The target is a bacterial acyl carrier protein: MSDQIETMINEVFIESFEIEENELVPEANIFEDLGLDSLDVVDLVVALQKKFKVEIRTDERIKEIRTLKDLSHFIKELQSDGVGGKASESISESAG

The starting design is a 90-residue minibinder: PGKRDLEEFLRYLEALYEREKGTPEGLRRVIDNFLSFMARYDIEADPGAREEVERKARERRELVKRANREELEQYINAAFFALSLAIAAA

A model of the two together, with the target as the first chain:
């Protein structure tokens, strides 16, 4: 059963990078298989933040992301936790 | 630049963001610093891609000039993600 998050992620890759749907398999590596460089990843994340209405910043879980499946899992965790990608409770300095 | 350089840049960029986030001009400075560093990083990883990477960086700088505050914030969040991912891959 495909889920909505995976579908929405695939739409971003197709629309923003002209990647064919048949290349968007769960095990595809974002850099090596899909051919994105670091600047392309910025555009990808901008589109994802907009699509899912989340903030994506530095997060220890990012180190586990290599494939589309990993990215999907990460987005699901962000939405499930209500956290914008960075451990938001650590933004204690904004209490002032 | 290796993994340590990326980690040091991440800390620098985080500090810069905290200082500059109060204005759109400050946010653009954060993004400009990111684009300069990451373009250099991508070129060092693949020197044959220099012209394409420089073109991408120029295009993103132009986009950022026209961006409203919300779009600038989204870009910066994306920049931190991309930098963190590069560190993990290094």
């Amino acid at each position: 059963m495909s889920d909505q998050i995976e579908t929405m992620i695939n739409e971003v890759f197709i629309e923003s990078f002209e990647i064919e749907e048949n290349e968007l398999v769960p095990e595809a590596n974002i850099f090596e298989d899909l051919g994105l460089d670091s600047l392309d990843v910025v555009d990808l994340v901008v589109a994802l933040q907009k699509k899912f209405k989340v903030e994506i910043r530095t997060d220890e879980r990012i180190k586990e992301i290599r494939t589309l499946k990993d990215l999907s899992h990460f987005i699901k965790e962000l939405q499930s936790d209500g956290v914008g990608g960075k451990a938001s409770e650590s933004i204690s300095e904004s209490a002032g | 630049p290796g993994k340590r350089d990326l980690e040091e840049f991440l800390r620098y960029l985080e500090a810069l963001y905290e200082r500059e986030k109060g204005t759109p001009e400050g946010l653009r400075r954060v993004i400009d610093n990111f684009l300069s560093f990451m373009a250099r990083y991508d070129i060092e990883a693949d020197p044959g891609a220099r012209e394409e990477v420089e073109r991408k960086a120029r295009e993103r700088r132009e986009l950022v000039k026209r961006a409203n505050r919300e779009e600038l914030e989204q870009y910066i969040n994306a920049a931190f993600f991309a930098l963190s991912l590069a560190i993990a891959a290094a």

The site combines a hydrophobic patch (target F31, V41, V42, V45, I56, I62 and I65) with an acidic stretch (target D37, D40 and D43, around L39). Binder helix 4 lies along the patch, while helices 2 and 3 meet the acidic stretch. All structures and binding outcomes here are predicted rather than measured. Each design mutates the best binder so far, called the parent.

## Design 1: S84M

S84M strengthens predicted binding. On helix 4, serine touches only target I62, whereas methionine also reaches T58 and K63. The longer, flexible side chain probably buries more nonpolar surface. This design becomes the parent.

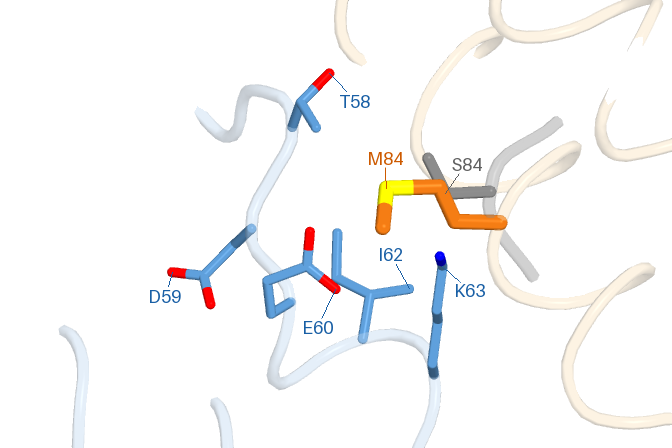
S84M, with the old side chain in gray, the new one in orange, and target T58, I62 and K63 in blue. These views use one predicted model apiece and draw its polar contacts as dashes; the text goes by what most predictions agree on, which may be fewer bonds.

## Design 2: E8R+D42L+N77H

E8R+D42L+N77H ranks far better. On helix 2, leucine gives up aspartate's hydrogen bonds to target S38 and rests against D37 and L39, plausibly relieving repulsion from D37. On helix 4, histidine hydrogen-bonds to target E55, which asparagine only grazed. Binder position 8 has no consistent contact either way. No mutation can be credited alone, and all three carry forward.

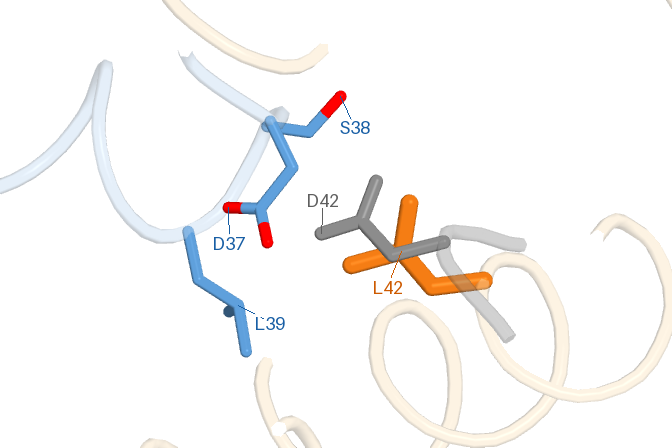
D42L beside target D37, S38 and L39.

## Design 3: L35Q+M38R+M84R

With L35Q+M38R+M84R, predicted binding is much weaker. On helix 2, Q35 loses a faint contact with target L39, while R38 trades contact with target S38 for a salt bridge to D43. Binder R84 no longer meets target K63. The binder shifts, and its K56 loses salt bridges to target D37 and D40, which may outweigh the new bridge. Design 2 remains the parent.

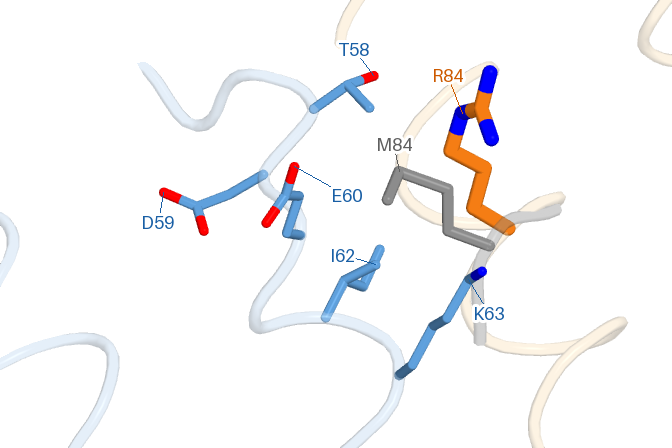
M84R near target T58, I62 and K63.

## Design 4: R60K+F81S+A86K

R60K+F81S+A86K ranks far worse. Binder K60 preserves the salt bridge to target D43, and binder K86 makes fuller contact with target F31. The likelier cost is at binder position 81, where phenylalanine nestles among target V45, I56, I62 and I65, a surface that serine hardly reaches.

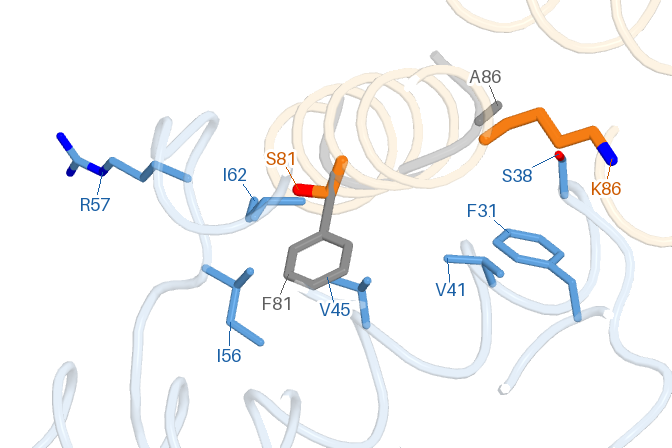
F81S and A86K with target F31, V45, I56 and I62.

## Design 5: F81T

F81T alone makes the modelled interaction much weaker. Threonine keeps target V45 and I62 but loses I56 and I65, suggesting that this hollow needs a large hydrophobic group. The backbone hydrogen bond between binder Q74 and target Q49 also disappears.

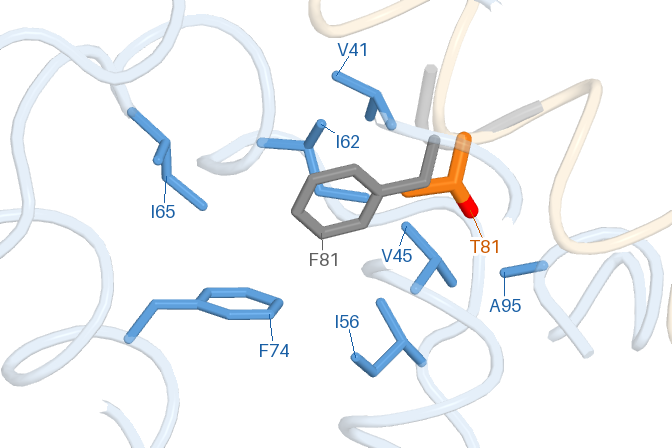
F81T among target V45, I56, I62 and I65.

## Design 6: F80S+F81W+A88E

Predicted binding weakens sharply with F80S+F81W+A88E. Binder position 80 only brushes target T58, before and after, and W81 keeps phenylalanine's partners. E88 loses alanine's backbone hydrogen bond to target R66. Either the larger ring or the glutamate could unsettle helix 4, but their effects are not separated.

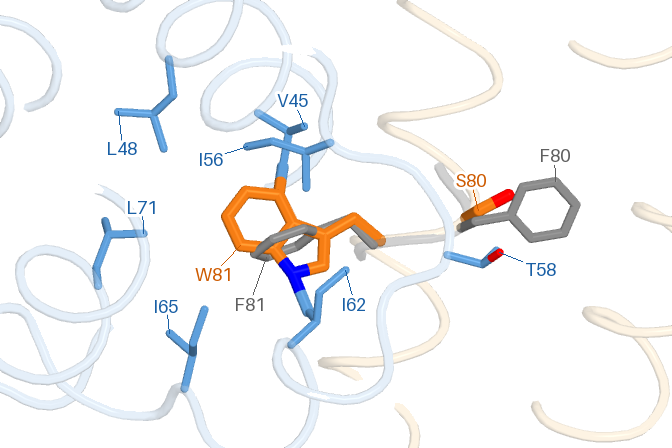
F81W and F80S with target V45, I56, T58 and I62.

## Design 7: A78L+A82L+M84K

A78L+A82L+M84K ranks far worse, and the binder cannot be placed reliably. In the parent, A78 meets target V42 and V45, and A82 meets target V41. Leucines might crowd these valines, while lysine brings charge to methionine's spot, but there are no dependable new contacts to check.

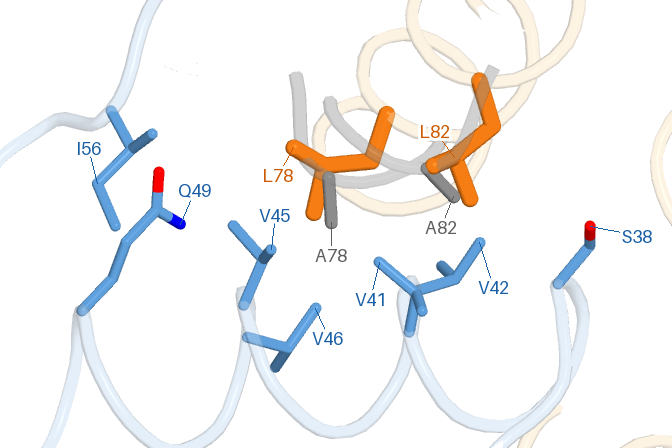
A78L and A82L with target V41, V42 and V45.

## Design 8: M38W+A82Y+A88E

M38W+A82Y+A88E gives much weaker predicted binding and no trustworthy arrangement of the complex. Large rings replace the methionine beside target S38 and L39 and the alanine beside target V41. Crowding is plausible, though the glutamate at binder position 88 could also contribute.

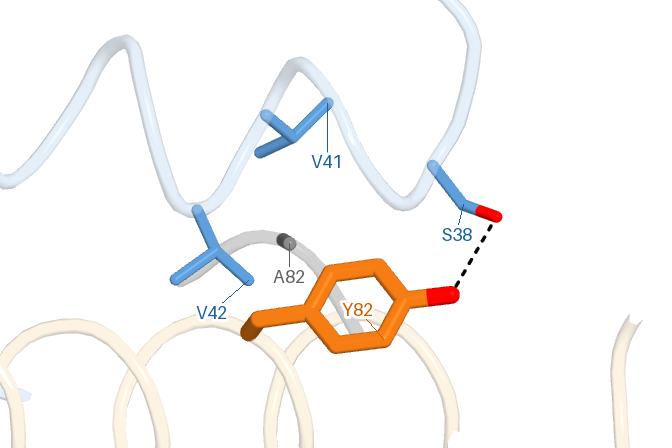
A82Y with target S38, V41 and V42.

## Design 9: A78L

On its own, A78L ranks far worse. Leucine still touches target V42 and V45, but binder Q74 loses its hydrogen bond to target Q49, and binder H77 its packing against target E55. The extra bulk probably props this part of helix 4 away from the surface.

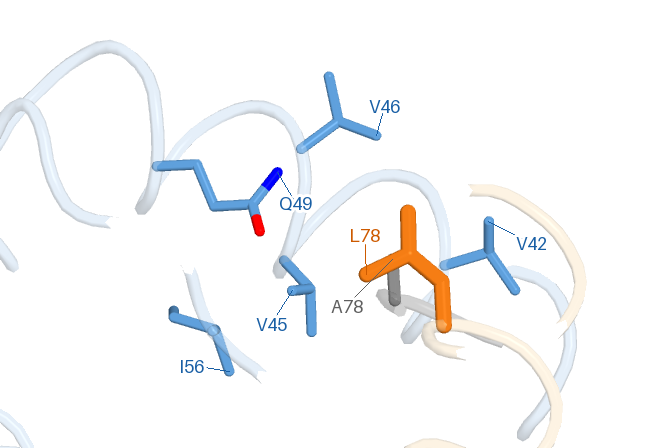
A78L facing target V42, V45 and Q49.

## Design 10: Y75T+A78L+A82W

The modelled interaction gets much weaker with Y75T+A78L+A82W, and the binder's placement is uncertain. Threonine removes a ring that lay against target V42, while both valine-facing alanines grow. A78L is already costly alone, so the result says little about the other two mutations.

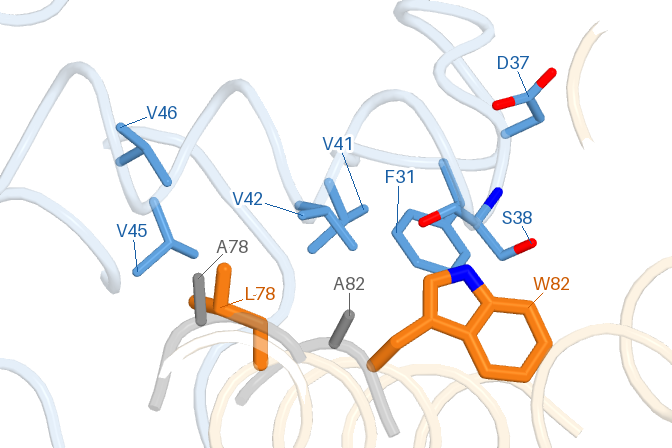
A82W and A78L with target S38, V41, V42 and V45.

## Design 11: A88L

A88L greatly weakens predicted binding. Near the end of helix 4, leucine keeps target K63 and lies against R66, but alanine's backbone hydrogen bond to R66 is gone. Binder L85 also loses target V41, hinting that the helix sits less snugly.

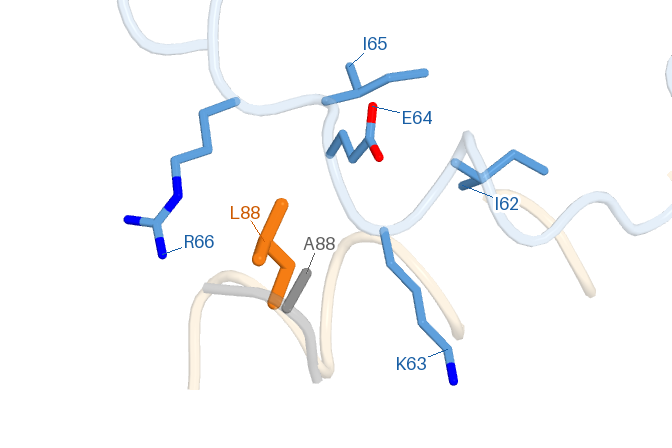
A88L beside target K63 and R66.

## Design 12: F80L+A82M+L85I

F80L+A82M+L85I ranks far worse. Binder L80 loses a marginal contact with target T58, while M82 spreads from target V41 to F31, S38 and V42. Meanwhile, binder I85 loses target V41, and binder A89 loses target F31. Methionine may gain contacts at its neighbours' expense, or the branching of isoleucine may fit poorly.

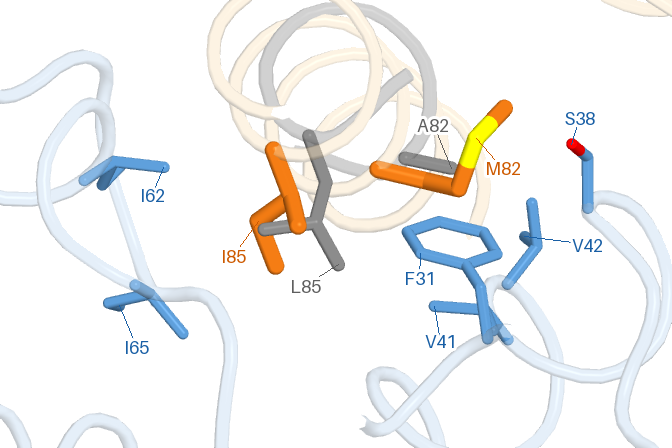
L85I and A82M with target F31, V41, V42 and I65.

## Design 13: A78E

Predicted binding is far weaker with A78E. Glutamate adds target V46 to alanine's V42 and V45, placing a charge among nonpolar groups, which is probably costly. As with leucine here, binder Q74 and H77 lose contacts, and binder Y75 now leaves target V42.

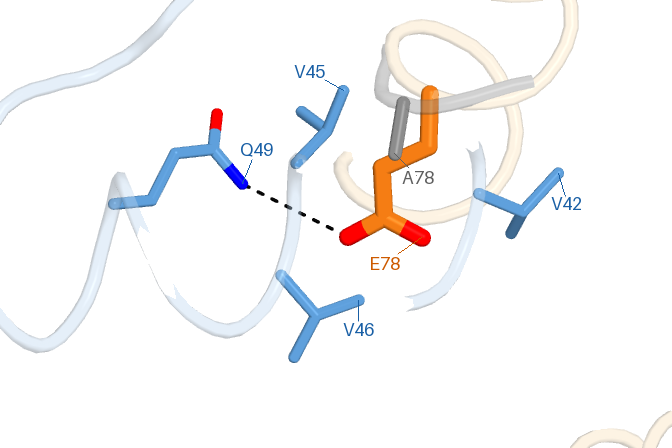
A78E against target V42, V45 and V46.

## Design 14: A82W

A82W by itself ranks far worse. Tryptophan keeps target V41, adds V42 and hydrogen-bonds to S38. However, binder L42, L85 and A89 lose target D37, V41 and F31, respectively. The ring appears to disrupt more packing than it supplies.

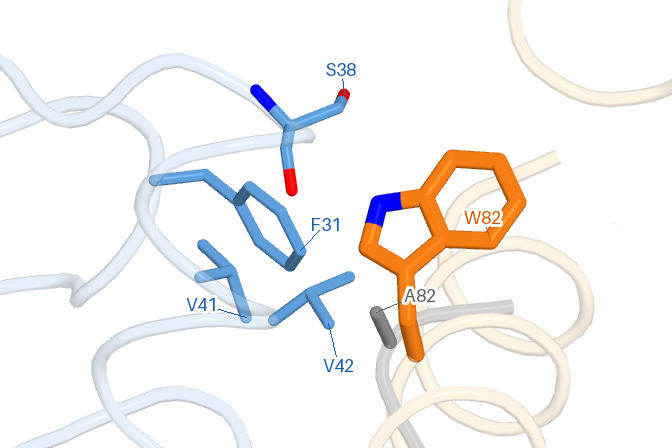
A82W near target S38, V41 and V42.

## Design 15: A88W

A88W weakens the modelled interaction. Like leucine, tryptophan touches target K63 and R66 without the backbone hydrogen bond, a plausible shared cost. The penalty is smaller than leucine's, so side-chain size alone does not explain it.

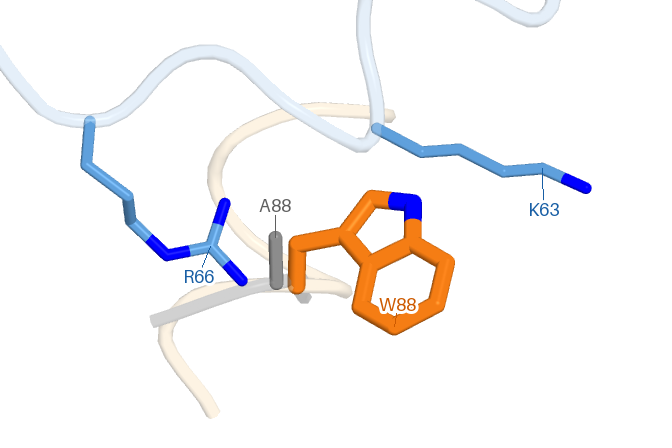
A88W beside target K63 and R66.

## Design 16: M84D

M84D ranks worse. Aspartate retains target I62 but gives up T58 and K63, and forms no salt bridge with that lysine. Together with Design 1, this suggests that nonpolar reach is what helps here.

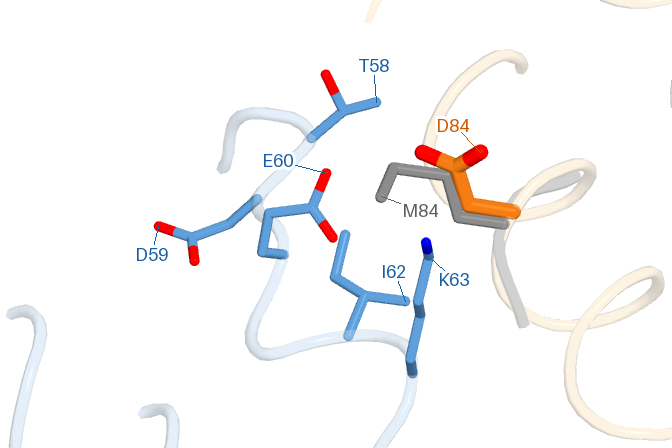
M84D near target T58, I62 and K63.

## Design 17: L42Y+F81E+A89I

L42Y+F81E+A89I makes predicted binding much weaker. Binder Y42 swaps contact with target L39 for hydrogen bonds to S38, and binder I89 reaches target R66 as well as F31. Binder E81 hydrogen-bonds to the backbone of target T58 but loses V45 and I65. Replacing the ring with a charge is the likeliest cost. Design 2 is still the parent.

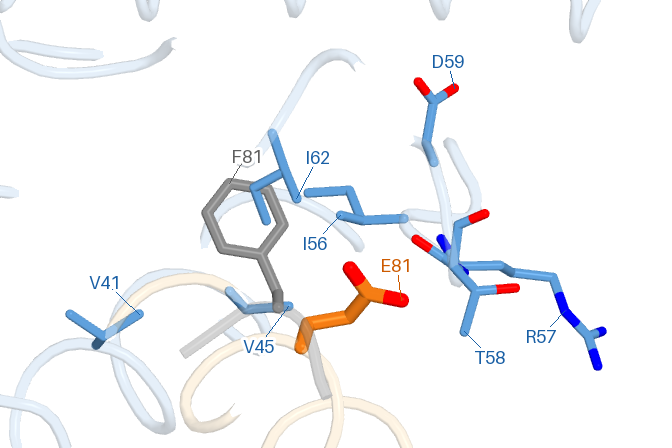
F81E among target V45, I56, T58 and I62.

## Design 18: K56H+H77N+A78G

K56H+H77N+A78G makes predicted binding stronger. On helix 3, histidine exchanges lysine's salt bridges to target D37 and D40 for packing against D40 and a hydrogen bond to D43. Binder position 77 returns to asparagine, leaving target E55 to hydrogen-bond with Q49 and touch I56. Glycine only skims target V42 and V45, perhaps letting helix 4 settle closer. All three are kept, though their separate contributions are unknown.

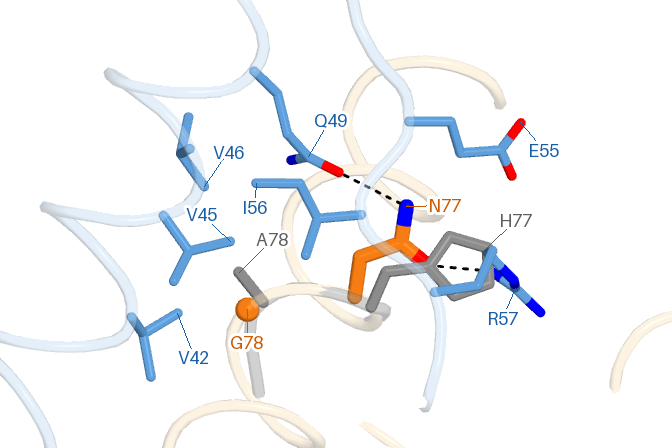
H77N and A78G with target V42, V45, Q49, E55 and I56.

## What the predictions favor

Design 18 is the best overall and ranks far better than the start. It carries E8R+D42L+K56H+A78G+S84M: PGKRDLERFLRYLEALYEREKGTPEGLRRVIDNFLSFMARYLIEADPGAREEVERHARERRELVKRANREELEQYINGAFFALMLAIAAA

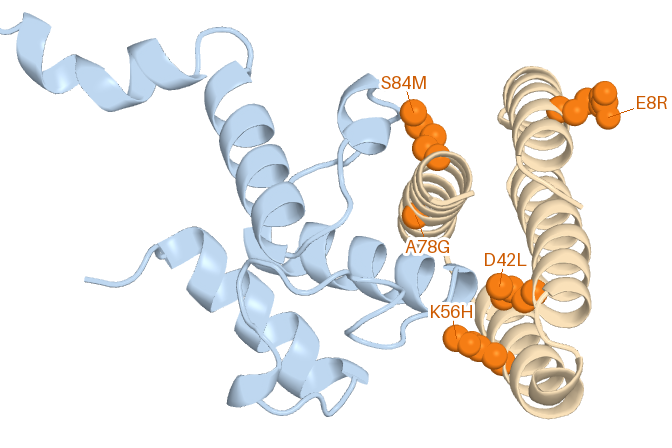
The final complex, with the target in pale blue, the binder in pale orange, and side chains that differ from the start as orange spheres.

The predictions favor a helix 4 that fits closely against the hydrophobic patch. Binder F81 supplies the central ring, M84 extends nonpolar contact over target T58, I62 and K63, and binder L85 covers target F31, V41 and I65. Around these, small residues fare best: glycine or alanine at 78, and alanine at 82 and 88.

At the acidic stretch, the best design has leucine rather than aspartate at binder position 42, with H56 and R60 offering polar partners to target D43. Elsewhere, binder Q74 and N77 hydrogen-bond to target Q49. These preferences are less certain, since none is tested alone.

The changes to avoid are a small or polar residue at binder position 81, an acid at 78 or 84, and bulk at 78, 82 or 88, even when the larger side chain gains contacts of its own.